Reading a minibinder's interface on a hemerythrin-like domain, one round at a time

The surface in question is one face of a small helical protein, the hemerythrin-like domain-containing protein from Pseudomonadota. The binder, a 74-residue minibinder, covers parts of several target helices and a glycine-containing loop. The patch is mixed: greasy side chains lie beside acids, bases and exposed backbone.

Target sequence: MAYFTWSEELRVGNSFIDSDHQKLISLVNRLHDAMAQGHGKDILGKIFDELIRYTREHFTREEEHMQKIRYADFAAHKQEHDKLIKDVVDLQSKFNAGNGMLSVQVSGFLRNWLVNHIMKTDTKLASALQAA

Starting binder sequence: QSKKERILELLKRYRKVLKEWKKSGKKKSLQDELEDIDDEITKIMAFDEEMLKLLKEQGFPIDADEIYEFLKNQ

Folding the sequences together gives this model.
Amino acid sequence: MAYFTWSEELRVGNSFIDSDHQKLISLVNRLHDAMAQGHGKDILGKIFDELIRYTREHFTREEEHMQKIRYADFAAHKQEHDKLIKDVVDLQSKFNAGNGMLSVQVSGFLRNWLVNHIMKTDTKLASALQAA
Amino acid sequence: QSKKERILELLKRYRKVLKEWKKSGKKKSLQDELEDIDDEITKIMAFDEEMLKLLKEQGFPIDADEIYEFLKNQ
């Protein structure tokens, strides 16, 4: 059930960012669970598409708020967002091609990809938003 | 016995079958075996740093650039 569990250690302290992160974690778990249950590529593709779409929406919300407060690290943070989107879209393409990748490689990538962004860049953003 | 020992056994078996699968031109019966092993690993693998480290040590990277290299070499 809980391949990737929300924990208070992941909380950055901004309500919409923390809420979006919890939703992203739930989508990663849904994808993992579907893989563990042996679901076909159509179902996995739909969950993966939803994960990517929600990620873009989350990043857009962060970027809009960064612009409102004239966040000093906006360009670097947005560059990180763009790289994360490219990486997950590329991963989806490779997974769909059926090249002998383990399902847990997908899940492990998504977990590290999300945790690393949360702990390294979104913590700083959340602090800046609170001070504004 | 332990989940770690079971996952290690499954990863080693997956690598062996993966080699055979590629040599065979992706034979269906070997693909089915890969899917069965993958399903079992997925059901028992927990989120923690020890399990992710084990995955990487066994030649199954989880970083984007390394995954692409892994796929080229399979």

On the target, Leu102, Val104 and Phe109 supply much of the greasy area, Asp87 and Asp90 the negative charge, and Lys94 and Arg111 the positive charge. All structures and outcomes discussed here come from a structure prediction model, not from laboratory measurement. Each round changes the incumbent, the best design so far, and a variant replaces it only if it is predicted to be better.

Problem: Tyr14 sits on the binder's helix 1 and Asp39 on helix 2. What happens when the round makes both smaller, with Y14T and D39G?

Solution: Predicted affinity is higher, and this variant becomes the incumbent. Tyr14 hydrogen-bonded to the backbone of the target's Gly100 and packed against Leu102; Thr14 keeps only the Leu102 contact. Asp39 had little contact with Met35 and Gly38, and Gly39 has none that lasts. The binder's Ile41 now also reaches Leu102. These contacts alone do not explain the gain, and the two substitutions are not separated.

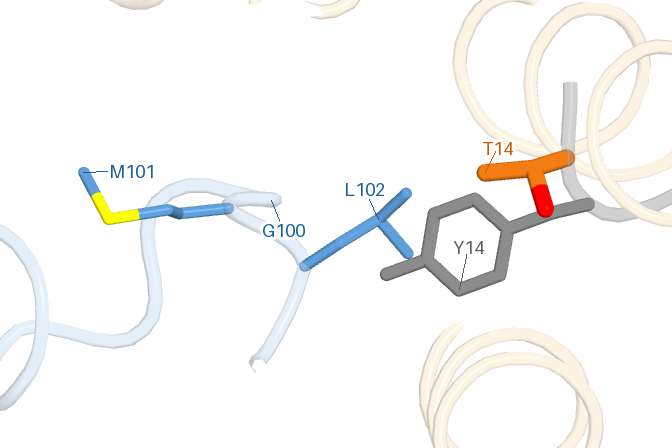
Close-up of Y14T, with the old side chain in gray, the new one in orange and the target's Gly100, Met101 and Leu102 in blue. Only one of the repeated predictions is pictured each time, with dashes for its possible hydrogen bonds; the text counts only contacts that most of the models share.

Problem: Ile41 is on helix 2 and Glu49 on helix 3. Can the binder take a positive charge at one and a small neutral group at the other, I41R and E49S?

Solution: It comes out far behind in the prediction, and the incumbent stays. Ile41 packed on the target's Leu102 and Val104, while Glu49 formed a salt bridge with Arg111. The variant has no trustworthy placement, so its new contacts cannot be read. A charge set against greasy residues and a lost ion pair are both plausible costs.

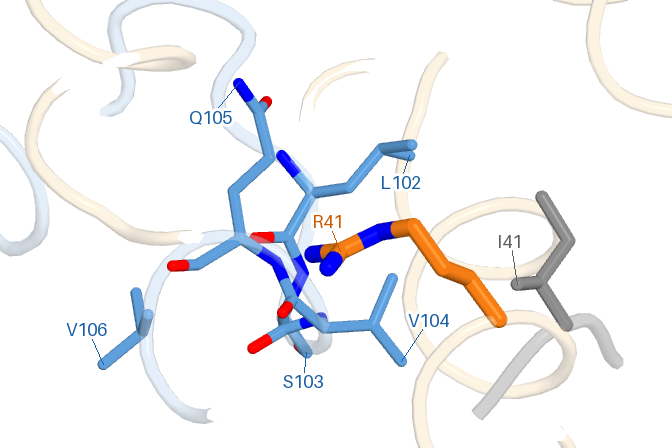
Close-up of I41R, laid onto the earlier pose, near the target's Leu102, Ser103, Val104 and Gln105.

Problem: What if four greasy positions turn charged at once, L11E on helix 1, L52K on helix 3, and F70R and L71K on helix 4?

Solution: The modelled interface deteriorates badly, and the incumbent is kept. Leu11 only grazed Leu102, but Leu52 packed on Arg111, Phe70 on Gln105, and Leu71 on Lys94, Asn99 and Met101. The model cannot settle on a pose for the variant. Like charges probably hurt, since Lys52 and Lys71 would replace neutral partners of a target arginine and a target lysine.

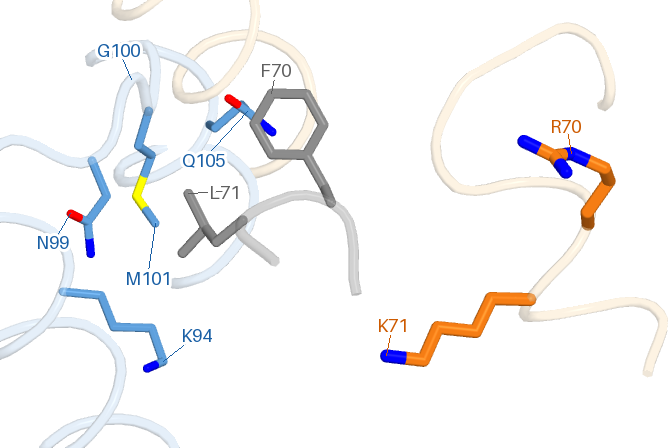
Close-up of F70R and L71K, laid onto the earlier pose, with the target's Lys94, Asn99, Met101 and Gln105.

Problem: Phe60 lies in the loop before helix 4, and Ala64 is on that helix. Do F60N and A64E suit the surface?

Solution: The pair underperforms in silico by a wide margin, so nothing is carried forward. Phe60 packed on the target's Leu102 and Gln105, and Ala64 on Asp87 and Phe109. No reliable arrangement replaces them. Glu64 would bring a negative charge towards Asp87, a likely penalty, though the loss of Phe60 may matter as much.

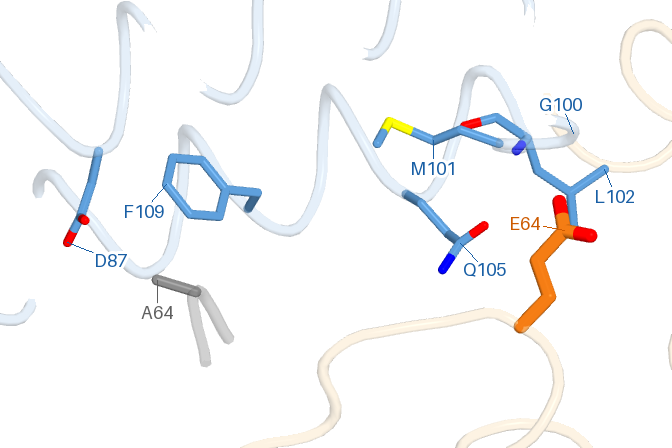
Close-up of A64E, laid onto the earlier pose, near the target's Asp87, Leu102, Gln105 and Phe109.

Problem: Consider four substitutions that mostly keep some of the original character: W21Y on helix 1, D38E on helix 2, and F47M and D63Y in loops. Is similar good enough?

Solution: Predicted affinity is much lower, and the incumbent holds. Trp21 packed on Asn99 and Gly100; Asp38 touched Leu102 and hydrogen-bonded to Ser103, including its backbone; Phe47 packed on Tyr3 and His32; Asp63 had only slight contact with Phe109 and Asn112. The new pose is too uncertain to compare. Glu38 keeps the charge but is longer, which may not suit the Ser103 site.

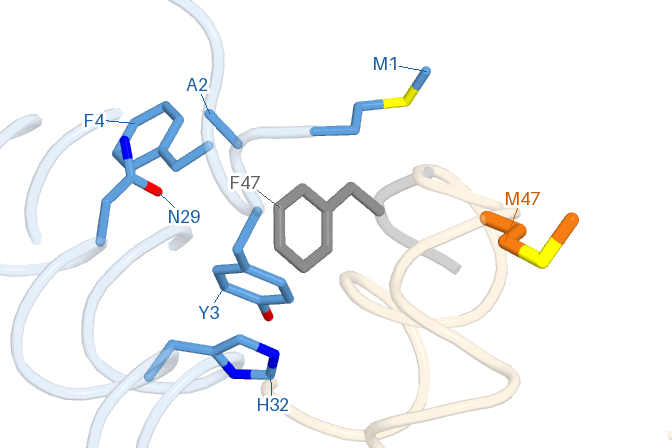
Close-up of F47M, laid onto the earlier pose, beside the target's Tyr3, Phe4, Asn29 and His32.

Problem: Now W21N shrinks a helix 1 side chain, while M45W, F60H and I62L alter the loops. Does the surface accept this new mix?

Solution: The variant falls far behind the incumbent in the prediction and is dropped. The old contacts were Trp21 with Asn99 and Gly100, Met45 with Val104, Phe60 with Leu102 and Gln105, and Ile62 with Gly108 and Asn112. None can be followed into a dependable new pose. Losing greasy surface at 21 and 60 is a reasonable suspect, but four changes made together leave the cause open.

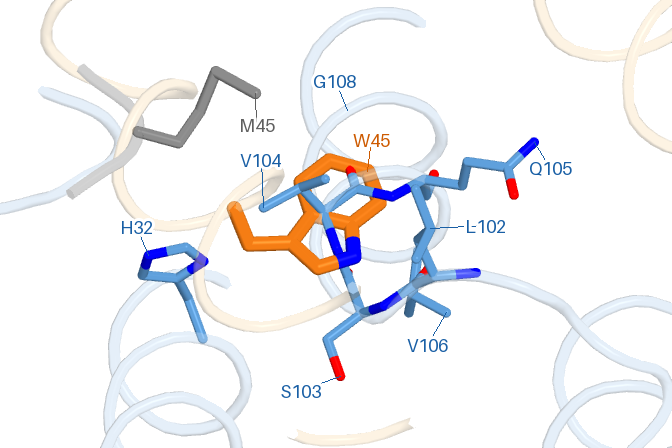
Close-up of M45W, laid onto the earlier pose, near the target's His32, Val104, Gln105 and Gly108.

Problem: What does the model make of two polar replacements for aromatic residues, W21Q on helix 1 and F60Y in the loop?

Solution: Predicted affinity is lower, though without a collapse, and the incumbent remains. Tyr60 keeps both of Phe60's partners, Leu102 and Gln105. Gln21 holds nothing steadily where Trp21 packed on Asn99 and Gly100, and the binder's Leu18 also lets go of Gly100. Ile62 gains Gln105. The thinner contact from helix 1 is the likelier cost.

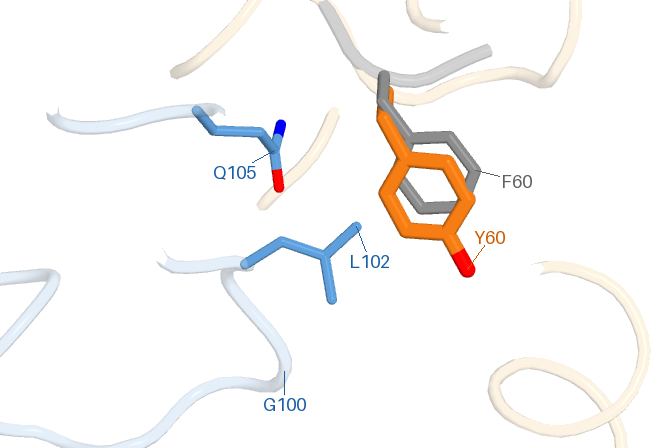
Close-up of F60Y with the target's Gly100, Leu102 and Gln105.

Problem: Pro61 and Ile62 are neighbours in the loop before helix 4. Can this stretch carry larger polar rings, P61H and I62Y?

Solution: No: the variant underperforms in silico by a large margin, and the incumbent is unchanged. Pro61 made a hydrogen bond through its own backbone to the target's Gln105, and Ile62 packed on Gly108 and Asn112. The variant's placement is unclear. Extra bulk beside Gly108 may be hard to fit, but the pair cannot be divided.

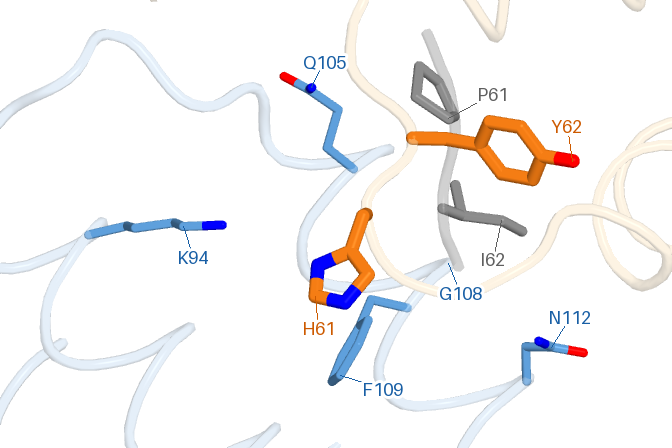
Close-up of P61H and I62Y near the target's Gln105, Gly108, Phe109 and Asn112.

Problem: This round combines T42I on helix 2, F47H in a loop, and Y68N and F70S on helix 4. What does it do?

Solution: The modelled interface deteriorates sharply, and the incumbent stays. Here a pose can be read, but it has shifted. Ile42 gains His32, keeps Met35, Ala36 and Ser103, and loses Val104. His47 and Ser70 have no lasting contact, where Phe47 met Tyr3 and His32 and Phe70 met Gln105. Tyr68 hydrogen-bonded to the backbone of Asp87 and packed on Asp90 and Lys94; Asn68 only brushes Lys94. Lost aromatic surface probably weighs most.

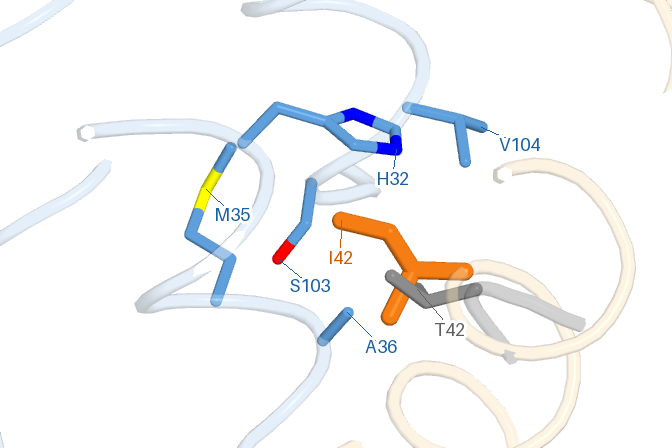
Close-up of T42I with the target's His32, Met35, Ala36, Ser103 and Val104.

Problem: L11M is a mild change on helix 1, and F47Y adds a hydroxyl in the loop. Does the extra polar group pay?

Solution: It comes out behind in the prediction, so the incumbent survives. Yet Tyr47 looks well placed: it keeps Tyr3, exchanges His32 for Arg111, and hydrogen-bonds to that arginine. Ile62 also picks up Gln105. Met11 loses only Leu11's faint touch on Leu102. The contacts do not explain the drop.

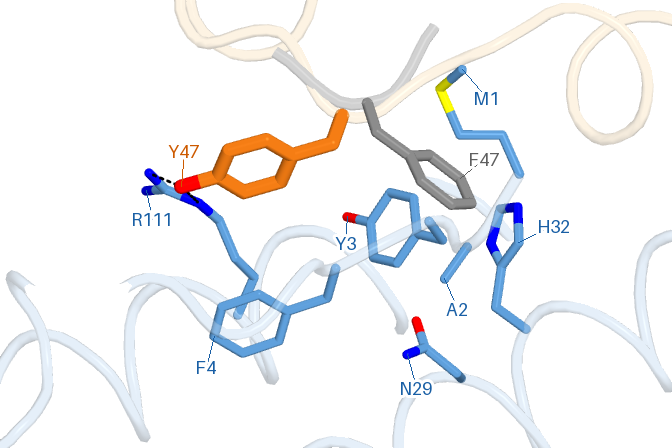
Close-up of F47Y with the target's Tyr3, His32 and Arg111.

Problem: F47Y returns, now with E50D on helix 3 and Y68F and F70W on helix 4. Does a different set of partners change the result?

Solution: Predicted affinity is about level, which is not enough to replace the incumbent. Tyr47 packs on Met1, Ala2 and Tyr3. Phe68 gives up the hydrogen bond to Asp87 and the Lys94 contact, but packs on Asp87, Asp90, Leu91 and Phe109. Trp70 keeps Gln105 and adds Met101. Residue 50 has no steady contact either way. Ile62 gains Gln105, while Ala64 loses Asp87 and Leu71 loses Asn99. Gains and losses seem to offset each other.

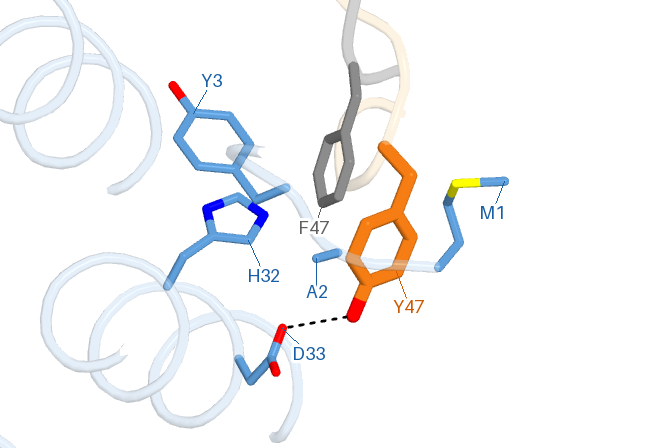
Close-up of F47Y, with the old binder laid onto the new pose, near the target's Met1, Ala2, Tyr3 and His32.

Problem: What follows when D38I removes a charge from helix 2 and L71Y puts a ring on helix 4?

Solution: The pair falls far short of the incumbent in the prediction. Asp38 had its hydrogen bonds to Ser103 and its contact with Leu102; Leu71 packed on Lys94, Asn99 and Met101. The variant gives no firm pose. Isoleucine's side chain cannot hydrogen-bond to Ser103, a likely part of the loss.

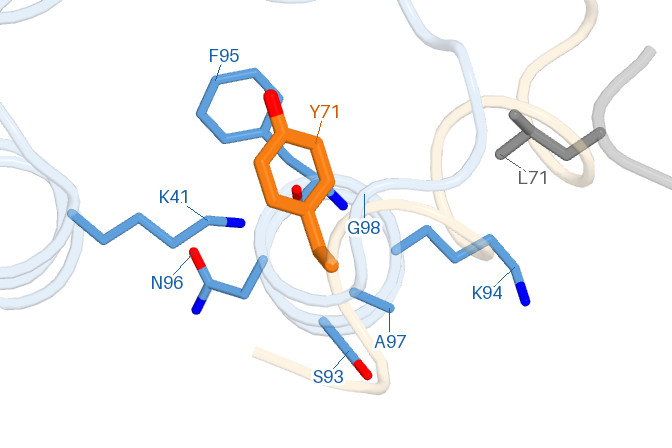
Close-up of L71Y, laid onto the earlier pose, with the target's Ser93, Lys94, Asn96 and Gly98.

Problem: Position 41 on helix 2 now receives a ring and position 64 on helix 4 a long positive chain, I41F and A64R. Could either fit?

Solution: Together they leave predicted affinity far lower, and the incumbent continues. Ile41 packed on Leu102 and Val104, Ala64 on Asp87 and Phe109. How the variant would sit is unresolved. Arg64 could in principle attract Asp87, so charge alone does not account for the result; both new side chains are much larger, and crowding is the simpler guess.

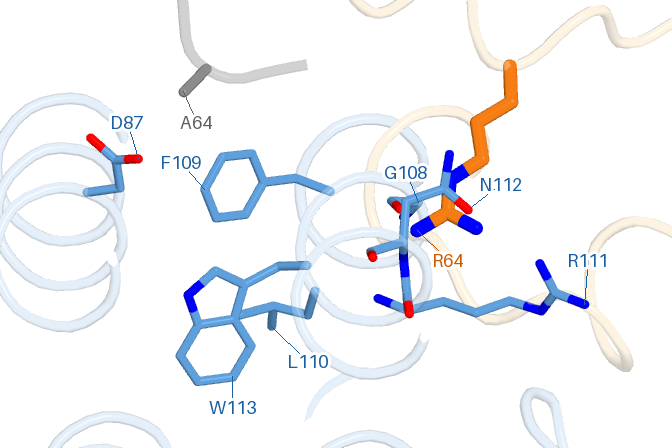
Close-up of A64R, laid onto the earlier pose, near the target's Asp87, Phe109, Arg111 and Asn112.

Problem: W21Y, D38S, T42A and I62K touch helix 1, helix 2 and the loop. How much trimming and recharging is tolerated?

Solution: Far too much has changed for the model, which places this variant well behind the incumbent. At stake were Trp21 on Asn99 and Gly100, Asp38 on Leu102 and Ser103, Thr42 on Met35, Ala36, Ser103 and Val104, and Ile62 on Gly108 and Asn112. No convincing pose replaces them. Ala42 and Ser38 offer less to pack or bond with, but blame cannot be assigned.

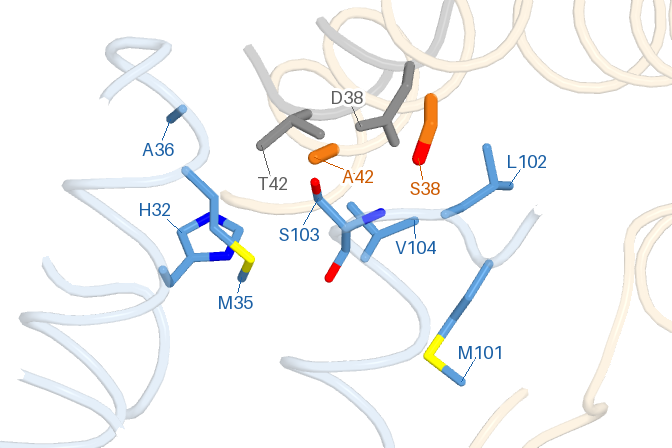
Close-up of D38S and T42A, laid onto the earlier pose, with the target's Met35, Ala36, Leu102, Ser103 and Val104.

Problem: I62P stiffens the loop, and Y68M swaps a ring for a flexible greasy chain on helix 4. Is the greasy character enough?

Solution: The variant underperforms in silico by a long way, and the incumbent stands. Ile62 packed on Gly108 and Asn112; Tyr68 hydrogen-bonded to the backbone of Asp87 and packed on Asp90 and Lys94. The new contacts are not dependable. Met68 cannot make that side-chain hydrogen bond, a possible cost, but proline's effect on the loop is mixed in.

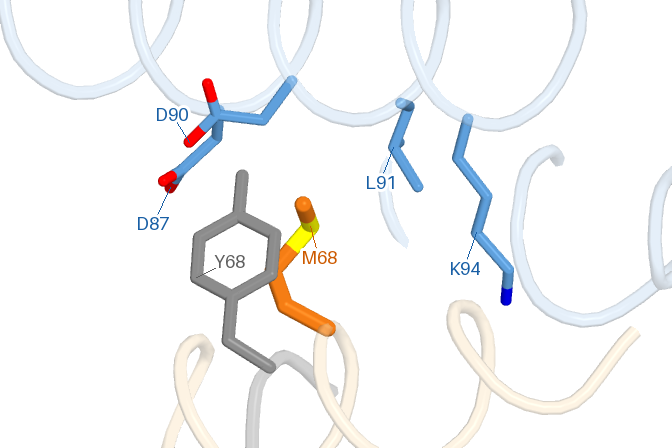
Close-up of Y68M with the target's Asp87, Asp90, Leu91 and Lys94.

Problem: T14S and G39S place small hydroxyls on helices 1 and 2, while F60Y and I62L revisit the loop. What does this combination do?

Solution: It outperforms the incumbent in silico and takes its place. Ser39 hydrogen-bonds to the backbone of the target's Ala36, where Gly39 had nothing steady. Tyr60 keeps Leu102 and Gln105; Leu62 keeps Gly108 and exchanges Asn112 for Gln105. There are losses too: Ser14 hardly meets Leu102, Trp21 leaves Asn99 and Gly100, and Ile41 leaves Leu102. The new Ser39 bond may help, but no single substitution can claim the gain.

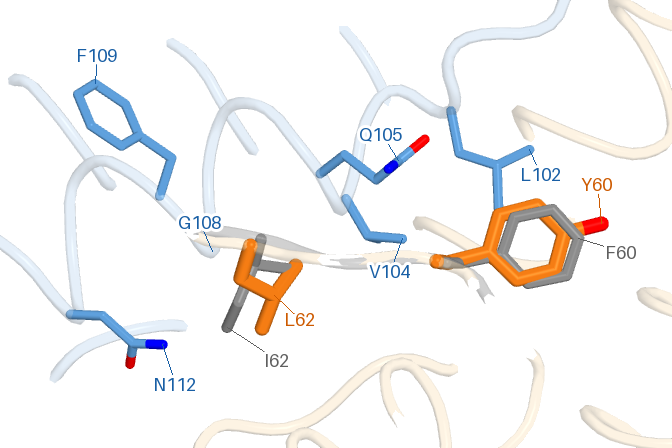
Close-up of F60Y and I62L with the target's Leu102, Gln105, Gly108 and Asn112.

This last incumbent is the best design overall, and its predicted affinity is far higher than that of the start. It differs by Y14S, D39S, F60Y and I62L.

Final binder sequence: QSKKERILELLKRSRKVLKEWKKSGKKKSLQDELEDIDSEITKIMAFDEEMLKLLKEQGYPLDADEIYEFLKNQ

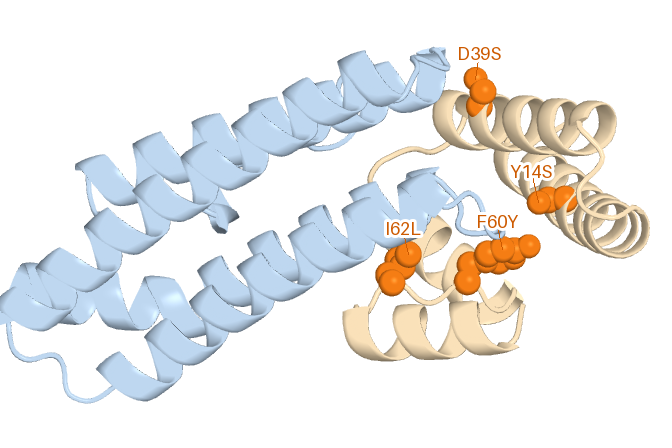
The whole final complex, with the target in pale blue, the binder in pale orange and the side chains that differ from the start as orange spheres.

What does this target want from a binder? On helix 2, the predictions favor a short acid at 38 facing Ser103, isoleucine at 41 against Val104, and threonine at 42 near Met35 and Ala36. Every replacement tried at these three sits in a losing set, though never alone. Serine suits 39, and small residues are accepted at 14.

In the loops, 47 and 60 favor phenylalanine or tyrosine, although Tyr47 never beats the incumbent. Position 62 favors isoleucine or leucine, and Pro61 is best kept. Glu49 is worth keeping opposite Arg111. On helix 4, the predictions favor a small residue at 64, tyrosine or phenylalanine at 68, phenylalanine or tryptophan at 70, and leucine at 71.

What should be avoided is charge at the greasy positions 41, 62, 70 and 71, bulk at 64, and small polar groups in place of the rings at 60, 68 and 70. Position 21 stays unsettled: every set that replaces Trp21 loses, yet the best design keeps the tryptophan without its earlier contacts. Most substitutions were made in groups, so these are preferences to test singly.